# Fitting an antibody to the pocket of a prolyl isomerase

A hydrophobic pocket with a charged rim poses two chemical problems at once: a binder must fill the cavity, and it must compensate the polar groups that it strips of water on the way in. This site, on a peptidyl-prolyl cis-trans isomerase from Bacteroidota, combined an aromatic pocket, a border of arginine and lysine, and a glycine-rich loop.

Target sequence: MSGKIEAQKTAGAAFMAENISKPGVKELPGGIQYEVIKEGTGAMPLVSESVKAHYKGTLLDGKEFDNSFKRGQPFTAPLRALIKGWQVALPMMKEGSHWRLWIPSDLAYGDRGAGNDIPGGATLVFEVELLEVVK

Starting antibody Fv: VH: QVQLVQSGAEVKKPGASVKVSCKASGYTFTKYAIHWVRQAPGQGLEWMGYIDPSDGKTNYHQNFKDRVTMTRDTSISTAYMELSRLRSDDTAVYYCARSPHYIDYHHALDPWGQGTTVTVSS VL: DIVMSQSPSSLSASVGDRVTITCKSSQSIYDDGFDLYRLAWYQQKPGKSPKLLIYWADILESGVPDRFSGSGSGTDFTLTISSLQPEDFATYYCQQSESGITFGQGTKLEIK

This is the structural model for those sequences.
């Protein structure tokens, strides 16, 4: 195991252990944590469905790796095609919701990481605005 | 509409170089990889490599590593593929294609450019 | 390179037929992080660029008719067209992306 990957996992675990104690932070299966910024009123997606969403993604240190809000162009995709953490969390969100998610690496990009911006072992922070459940 | 538009057809002599352009529109150019794939007449698809437009890092297939250079110009959302020391068996259609978003990172290619025919003959 | 072997190399069929094309990888293309296989299917008509049909082995790309489906596990994958239409006569390619990218040699689907 790369020392860099293990350092990322260790930092993530330490962050999550403290983060769960903050007011408003709740837990989902697999060790995902979330905070409701805005609760929507619409339908909740099934994992078999597609979603249209805005999101911002950062590392734990705040370094942003992507931001659909800045592009003004939301993302649409089947939930089955997305990282495991989104497959767990988004079915719990009502259409119109805006949540913050903390996703451990084994439910995100694992030891492989993604591109140049997401190192292996990284715990990720997302803000997700669920705009539409697409049938 | 996500779109990749390539430069026009080229006719070259053996030993020359060719540089094909691929202009992207309808999405954030620096957030997706650009792959280059070629297809010789009557043949299948051959992956040549990709470039990450955010930092210009490349990954070349071993068969092309010593002859291909992939670059980009982020100010005009354009990727380039240059192939040097051309041979007659480099005659092919050259495609650029985009790999998908971070959260569905699977390297399937969508969309593809329209292709650029490069003919190498004496 | 991971070798992708398609079968058959060519196939003749009639409108309305069910067609199955297979693709075998020389080693695993499973991604533990996604719990999915890094396999895609493309359609290419003469003089045109390839069109993505299926990714992650069985997920249909947006805008692709639902008569197309993908399946498979391990190293064995299939593309199925449930009822051929006139516009489906084309060459089909599989592609792996676990280690670099390699394509199968293609399957030419012709009208009988």
């Amino acid at each position: 195991m790369s020392g860099k990957i293990e350092a990322q996992k260790t930092a993530g675990a330490a962050f999550m252990a403290e983060n769960i104690s903050k007011p408003g932070v709740k837990e989902l299966p697999g060790g995902i944590q979330y905070e409701v910024i805005k609760e929507g009123t619409g339908a909740m997606p099934l994992v078999s469905e597609s979603v249209k969403a805005h999101y911002k993604g950062t590392l734990l240190d705040g370094k942003e790796f992507d931001n659909s809000f800045k592009r003004g162009q939301p993302f649409t995709a089947p939930l089955r095609a997305l990282i495991k953490g989104w497959q767990v969390a988004l079915p719990m969100m009502k259409e119109g919701s805006h949540w913050r998610l903390w996703i451990p690496s084994d439910l995100a990009y694992g030891d492989r990481g993604a591109g140049n911006d997401i190192p292996g072992g990284a715990t990720l922070v997302f803000e997700v605005e669920l705009l539409e459940v697409v049938k | 509409q996500v779109q990749l538009v390539q430069s026009g057809a080229e006719v070259k002599k053996p030993g020359a170089s060719v540089k094909v352009s691929c202009k992207a529109s309808g999405y954030t150019f620096t957030k997706y990889a650009i792959h280059w794939v070629r297809q010789a007449p009557g043949q299948g698809l051959e992956w040549m490599g990709y470039i990450d437009p955010s930092d210009g890092k490349t990954n070349y297939h071993q068969n092309f590593k010593d002859r291909v250079t992939m670059t980009r110009d982020t100010s005009i959302s354009t990727a380039y593929m240059e192939l040097s020391r051309l041979r007659s068996d480099d005659t092919a259609v050259y495609y650029c294609a985009r790999s998908p978003h971070y959260i569905d990172y699977h390297h399937a290619l969508d969309p593809w450019g329209q292709g650029t025919t490069v003919t190498v003959s004496s | 390179d991971i070798v992708m072997s398609q079968s058959p190399s060519s196939l003749s069929a009639s409108v309305g037929d069910r067609v199955t094309i297979t693709c075998k990888s020389s080693q695993s293309i499973y991604d533990d992080g996604f719990d999915l296989y890094r396999l895609a299917w493309y359609q290419q008509k003469p003089g045109k660029s390839p069109k993505l049909l299926i990714y992650w082995a069985d997920i249909l790309e947006s805008g692709v008719p639902d008569r197309f489906s993908g399946s498979g596990s391990g190293t064995d994958f299939t593309l199925t067209i449930s009822s051929l239409q006139p516009e489906d006569f084309a060459t089909y390619y599989c592609q792996q992306s676990e280690s670099g990218i390699t394509f199968g040699q293609g399957t030419k689907l012709e009208i009988k």

Every structure and every verdict on binding here came from computation, and none was measured. Binder residues carry the prefix VH or VL and are numbered sequentially along each chain, not by an antibody scheme; residues without a prefix are the target's. Each mutant was made from, and compared with, the best design so far, called the template.

In the starting model, VH I103 of CDR-H3 reached into the pocket among target Y55, F75, L82, W86 and F126. Acidic VL residues paired with R80, K84 and R112 on the rim, while CDR-H2 met N116 in the glycine-rich loop.

## The aromatic pocket

The mutant VH I103→N + VL F34→R + VL I59→N was predicted to bind far worse. In the template, VH I103 filled the pocket, VL F34 lay against L82, I83 and Y109, and VL I59 rested on R80 and A81. The mutant could not be placed reliably, so its contacts were unknown. Making these nonpolar side chains polar probably raised the cost of burying them, though no single mutation could be blamed.

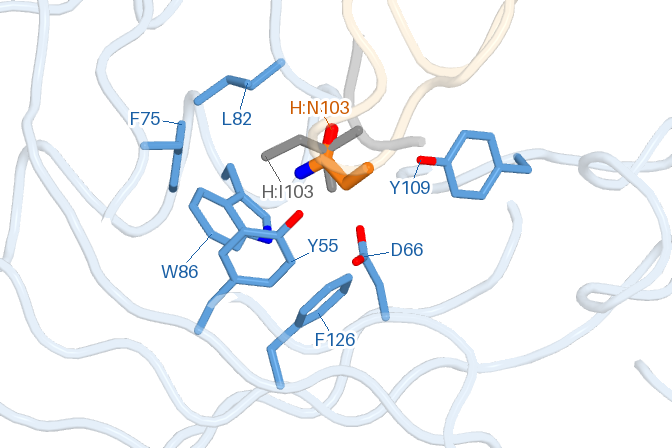
VH I103→N among target Y55, F75, L82, W86 and F126, with the old side chain gray, the new one orange and target residues blue. Dashes in these pictures mark polar contacts in a single prediction; the description keeps to bonds found in a majority of the models.

VH Y102→W + VH I103→F + VL D35→E was expected to reduce affinity sharply. VH Y102 had touched D66 and I118 and hydrogen-bonded to D117, while VL D35 had formed a salt bridge with K84. No dependable model of the new complex emerged. Each mutation kept the chemical class but added size, so crowding around the pocket was a plausible cause.

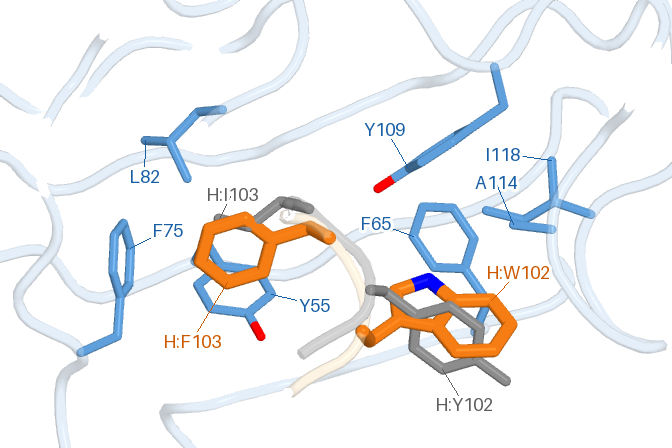
VH Y102→W + VH I103→F with target Y55, F65, F75, L82, Y109 and I118.

## The glycine-rich loop

VH D52→I, in CDR-H2, was predicted to be deleterious. The aspartate had hydrogen-bonded to N116, whereas isoleucine, with no polar side-chain atoms, only grazed it. A new contact between VH Y105 and Y109 apparently did not repay the loss in this template.

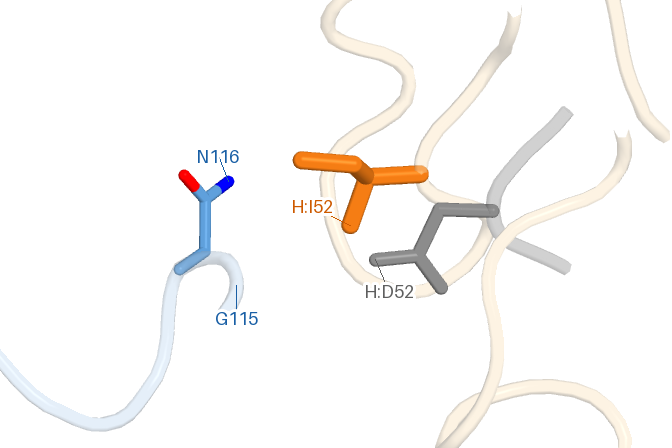
VH D52→I beside target G115 and N116.

In CDR-H1, VH A33→Y was predicted to be neutral. Alanine had made no lasting contact, and tyrosine just reached G115. Elsewhere VL F34 gained contact with A81, but the hydrogen bonds from VH K31 to the F65 backbone and from the VH I103 backbone to Y109 disappeared. Gains and losses may have cancelled, and the starting design remained the template.

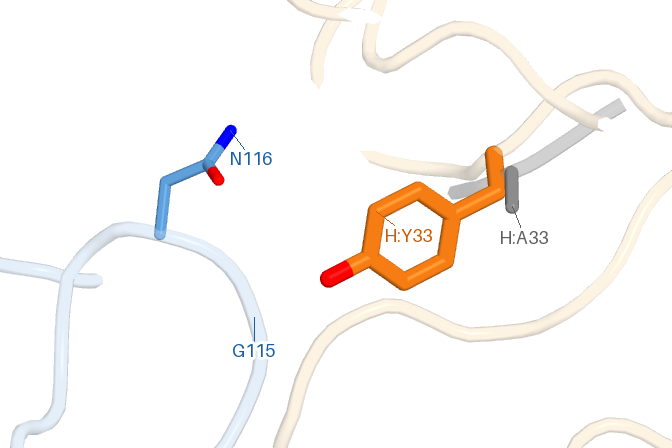
VH A33→Y beside target G115 and N116.

## CDR-H3 and the neighbouring VL loops

A large drop in affinity was expected for VH I103→Q + VL W56→Y + VL D58→E. In CDR-L2, VL W56 had leaned on A81 and VL D58 had paired with R80. The mutant's position on the target was too uncertain to read. Both VL mutations were conservative, so suspicion fell on the glutamine, which, like asparagine earlier, offered an amide to a hydrophobic cavity.

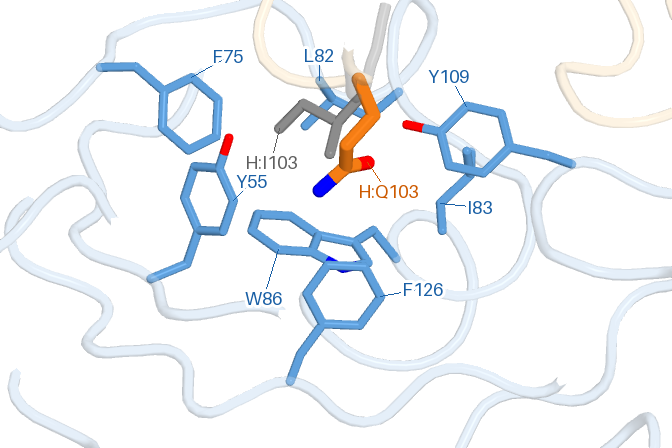
VH I103→Q with target Y55, F75, L82, I83, W86, Y109 and F126.

VH T28→E + VH D104→F + VL I59→E was predicted to be strongly deleterious. VH T28 had contacted R71, VH D104 had skimmed F75, A81 and L82, and VL I59 had covered R80 and A81. Glutamates near arginines and a ring near nonpolar residues looked reasonable on paper, yet no trustworthy bound arrangement was found. Bulk at the pocket's mouth or lost packing at the rim may have been responsible.

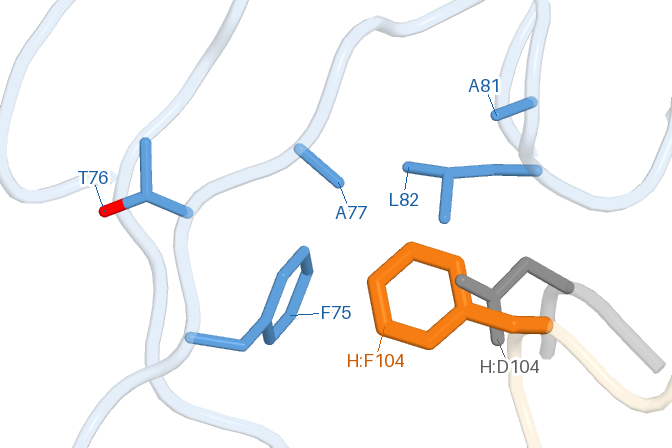
VH D104→F near target F75, T76, A77, A81 and L82.

VH H101→I + VH D104→T + VL G33→L was predicted to bind better. In CDR-L1, VL G33 had only brushed K84 and A108, but leucine settled against Y109 and G110. VH I101 lightly touched A114 and G115, where histidine had made no stable contact, and VH T104 sat loosely by A77, A81 and L82.

The surroundings shifted too. VH S54 gained a hydrogen bond to N116, VH Y102 met G115 and VH Y105 met Y109. Meanwhile Y109 lost its contact with VL F34 and its bond to the VH Y102 backbone, and VH I103 drew away from F126. The leucine's packing and the removal of a charge from the pocket's mouth could both have helped. All three mutations entered the template.

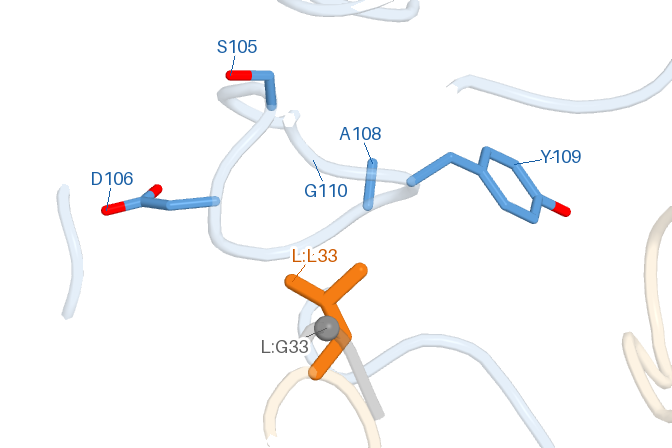
VL G33→L with target S105, D106, A108, Y109 and G110.

## The VH loops, from pocket to rim

The combination VH D52→I + VH I103→L + VH Y105→E was expected to enhance affinity. In this template VH I103 touched target Y55, F75 and W86. Leucine kept those partners, added I83 and F126, and used its backbone to hydrogen-bond with Y109 and the I83 backbone. Leucine matches isoleucine in size but branches farther from the main chain, which may have suited the cavity.

VH E105 exchanged the tyrosine's packing on Y109 and A114 for a salt bridge with R112, and VH T104 gained contact with L82 and a hydrogen bond to the A81 backbone. VH I52 lay against N116 in place of the former hydrogen bond. Since that mutation alone had been predicted to be deleterious, it may have been a passenger here. All three were carried forward.

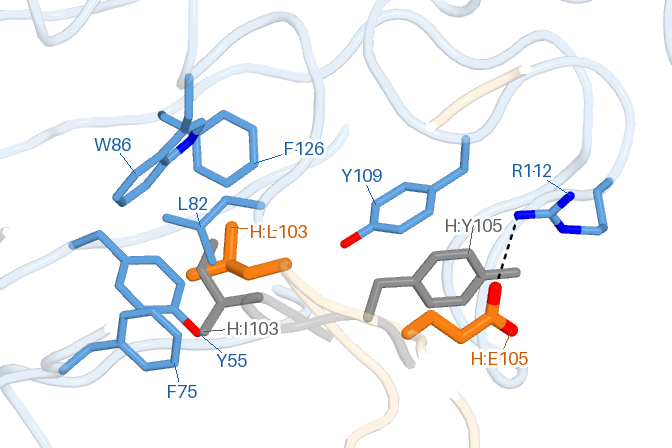
VH I103→L + VH Y105→E with target Y55, F75, W86, Y109, R112 and F126.

VH A33→Y, tried again on this template, was predicted to be beneficial. Tyrosine again only brushed G115, but now VH I52 also closed onto that glycine, and no hydrogen bonds were lost. The ring may have buttressed the isoleucine, which had been an aspartate in the earlier attempt. The mutation was kept, and it showed that the same substitution can fare differently as its background changes.

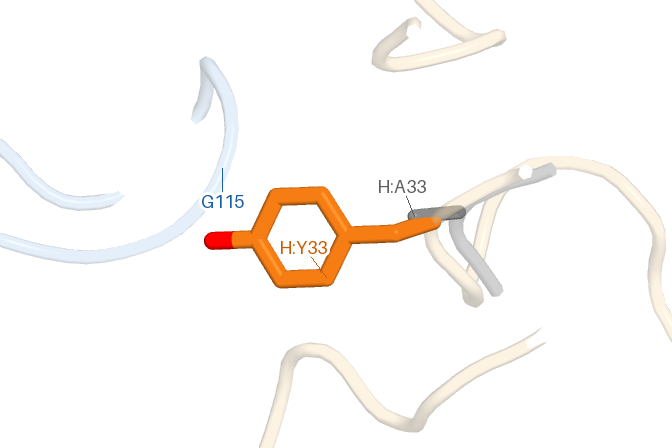
VH A33→Y beside target G115.

## The pocket's edge

For VH Y33→H + VH Y102→P + VL L33→T, the prediction was much worse binding. VH Y102 had nestled against F65, D66 and I118 and hydrogen-bonded to D117; proline offered only a backbone hydrogen bond to Y109. Next door, VH L103 lost its bond to the I83 backbone, perhaps because proline constrained the loop. VH H33 and VH I52 both fell short of G115, and VL T33 kept Y109 but lost G110. A new salt bridge from VL E98 to R112 evidently could not compensate.

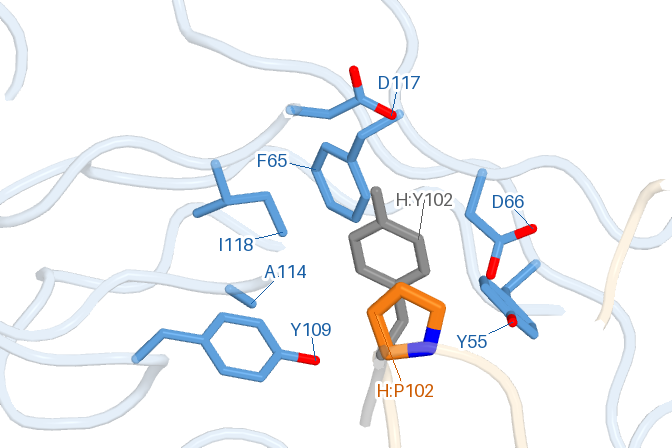
VH Y102→P with target F65, D66, Y109, D117 and I118.

VH Y102→L + VL D35→K + VL L36→D was expected to reduce affinity greatly. VH L102 preserved the packing on F65, D66 and I118 but had no hydroxyl for D117. VL K35 still touched K84, now setting like charges together where a salt bridge had been. VL D36 did gain a salt bridge with R80, but the lost polar pairings probably outweighed it.

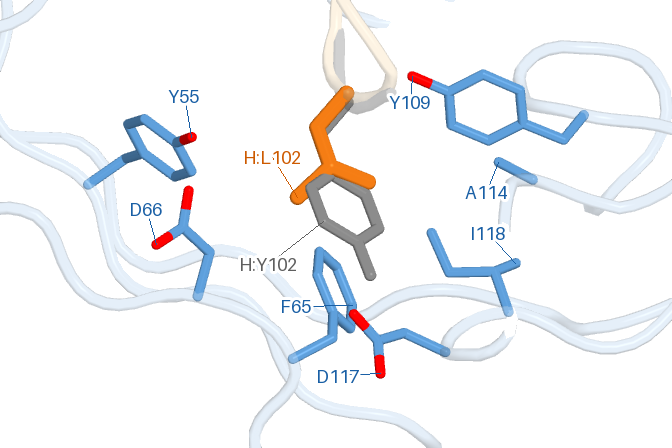
VH Y102→L with target F65, D66, Y109, D117 and I118.

## CDR-L1 and the basic rim

VH Y33→H + VL D32→R + VL L36→F was predicted to be highly deleterious. VH H33 again lost touch with G115, and VL R32 stayed at the fringe of K84, bringing positive charge to an already basic rim. VL F36 pressed on R80, which leucine had only skimmed. However, VH T104 and VL W56 lost their hydrogen bonds to the A81 backbone, and VL F34 left L82, suggesting that the larger ring may have displaced its neighbours.

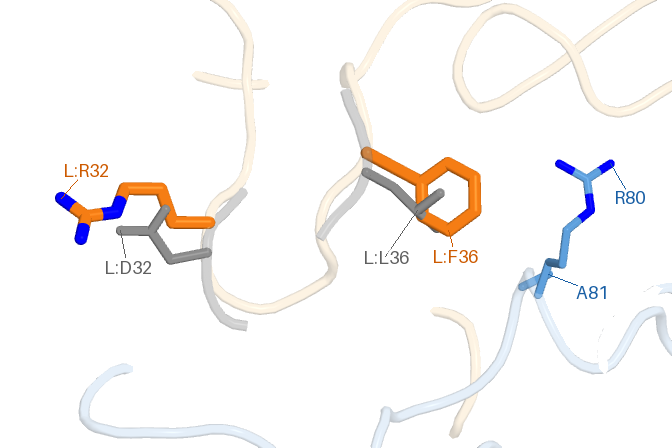
VL L36→F + VL D32→R shown with target R80 and A81.

Worse binding was predicted for VH E105→Y + VL L33→N + VL D35→E. VH Y105 spread over Y109, R112 and A114 but gave up the salt bridge. VL N33 traded packing on Y109 and G110 for a hydrogen bond to the D106 backbone, while VL E35 maintained the pairing with K84. Although hydrogen bonds appeared elsewhere, VH L103 lost I83 and F126, and VH T104 lost its bond to A81. Changes at the rim thus seemed to loosen the fit in the pocket.

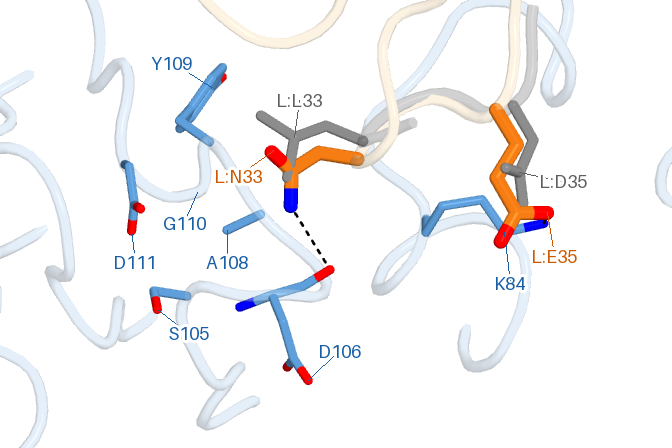
VL L33→N + VL D35→E with target K84, D106, Y109 and G110.

The single mutation VL L36→G was expected to reduce affinity. Leucine had made only glancing contact with R80 and A81, and glycine made none that persisted. Yet VL D35 lost its packing and salt bridge with K84, and VL W56 lost its bond to the A81 backbone. The leucine probably held its neighbours in place in a way that flexible glycine could not.

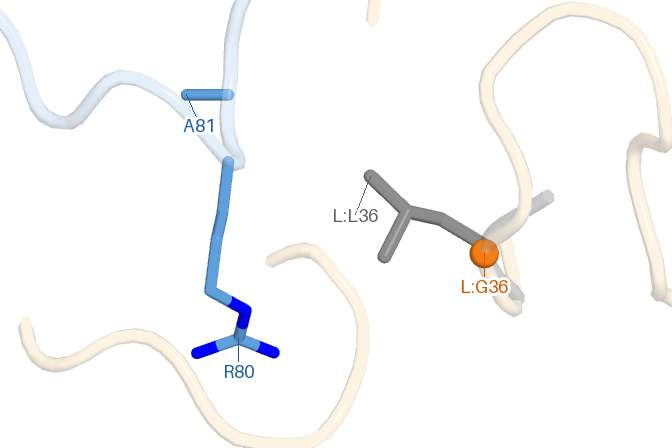
VL L36→G near target R80 and A81.

## The interface as a whole

The best design was the template formed when VH A33→Y was accepted, and it was predicted to bind far better than the start. It carried VH A33→Y + VH D52→I + VH H101→I + VH I103→L + VH D104→T + VH Y105→E + VL G33→L, and its interface was modelled with confidence.

Final sequence: VH: QVQLVQSGAEVKKPGASVKVSCKASGYTFTKYYIHWVRQAPGQGLEWMGYIIPSDGKTNYHQNFKDRVTMTRDTSISTAYMELSRLRSDDTAVYYCARSPIYLTEHHALDPWGQGTTVTVSS VL: DIVMSQSPSSLSASVGDRVTITCKSSQSIYDDLFDLYRLAWYQQKPGKSPKLLIYWADILESGVPDRFSGSGSGTDFTLTISSLQPEDFATYYCQQSESGITFGQGTKLEIK

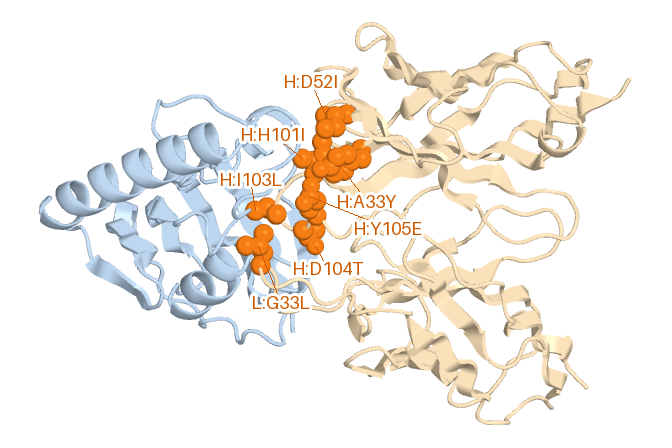
The whole final complex, with the target pale blue, the binder pale orange and side chains that differ from the start as orange spheres.

The predictions favored a branched aliphatic anchor in the pocket, with leucine at VH 103 in the best design. Around it they favored tyrosine at VH 102, which both packed and bonded to D117, and a small, neutral threonine at VH 104. On the rim, they favored acids facing the target's bases: VH E105 and VL D31 at R112, VL D35 at K84, and VL D58 at R80. Hydrophobic VL L33, VL F34, VL W56 and VL I59 covered the adjoining surface, while VL L36 and VH Y33 appeared to help mainly by supporting their neighbours.

The predictions disfavored mutants with an amide or an aromatic ring at the anchor, a replacement for VH Y102, or added positive charge in CDR-L1, although those lessons came from combined mutations. They also argued against trimming VL L36 to glycine, however little of the target it touched.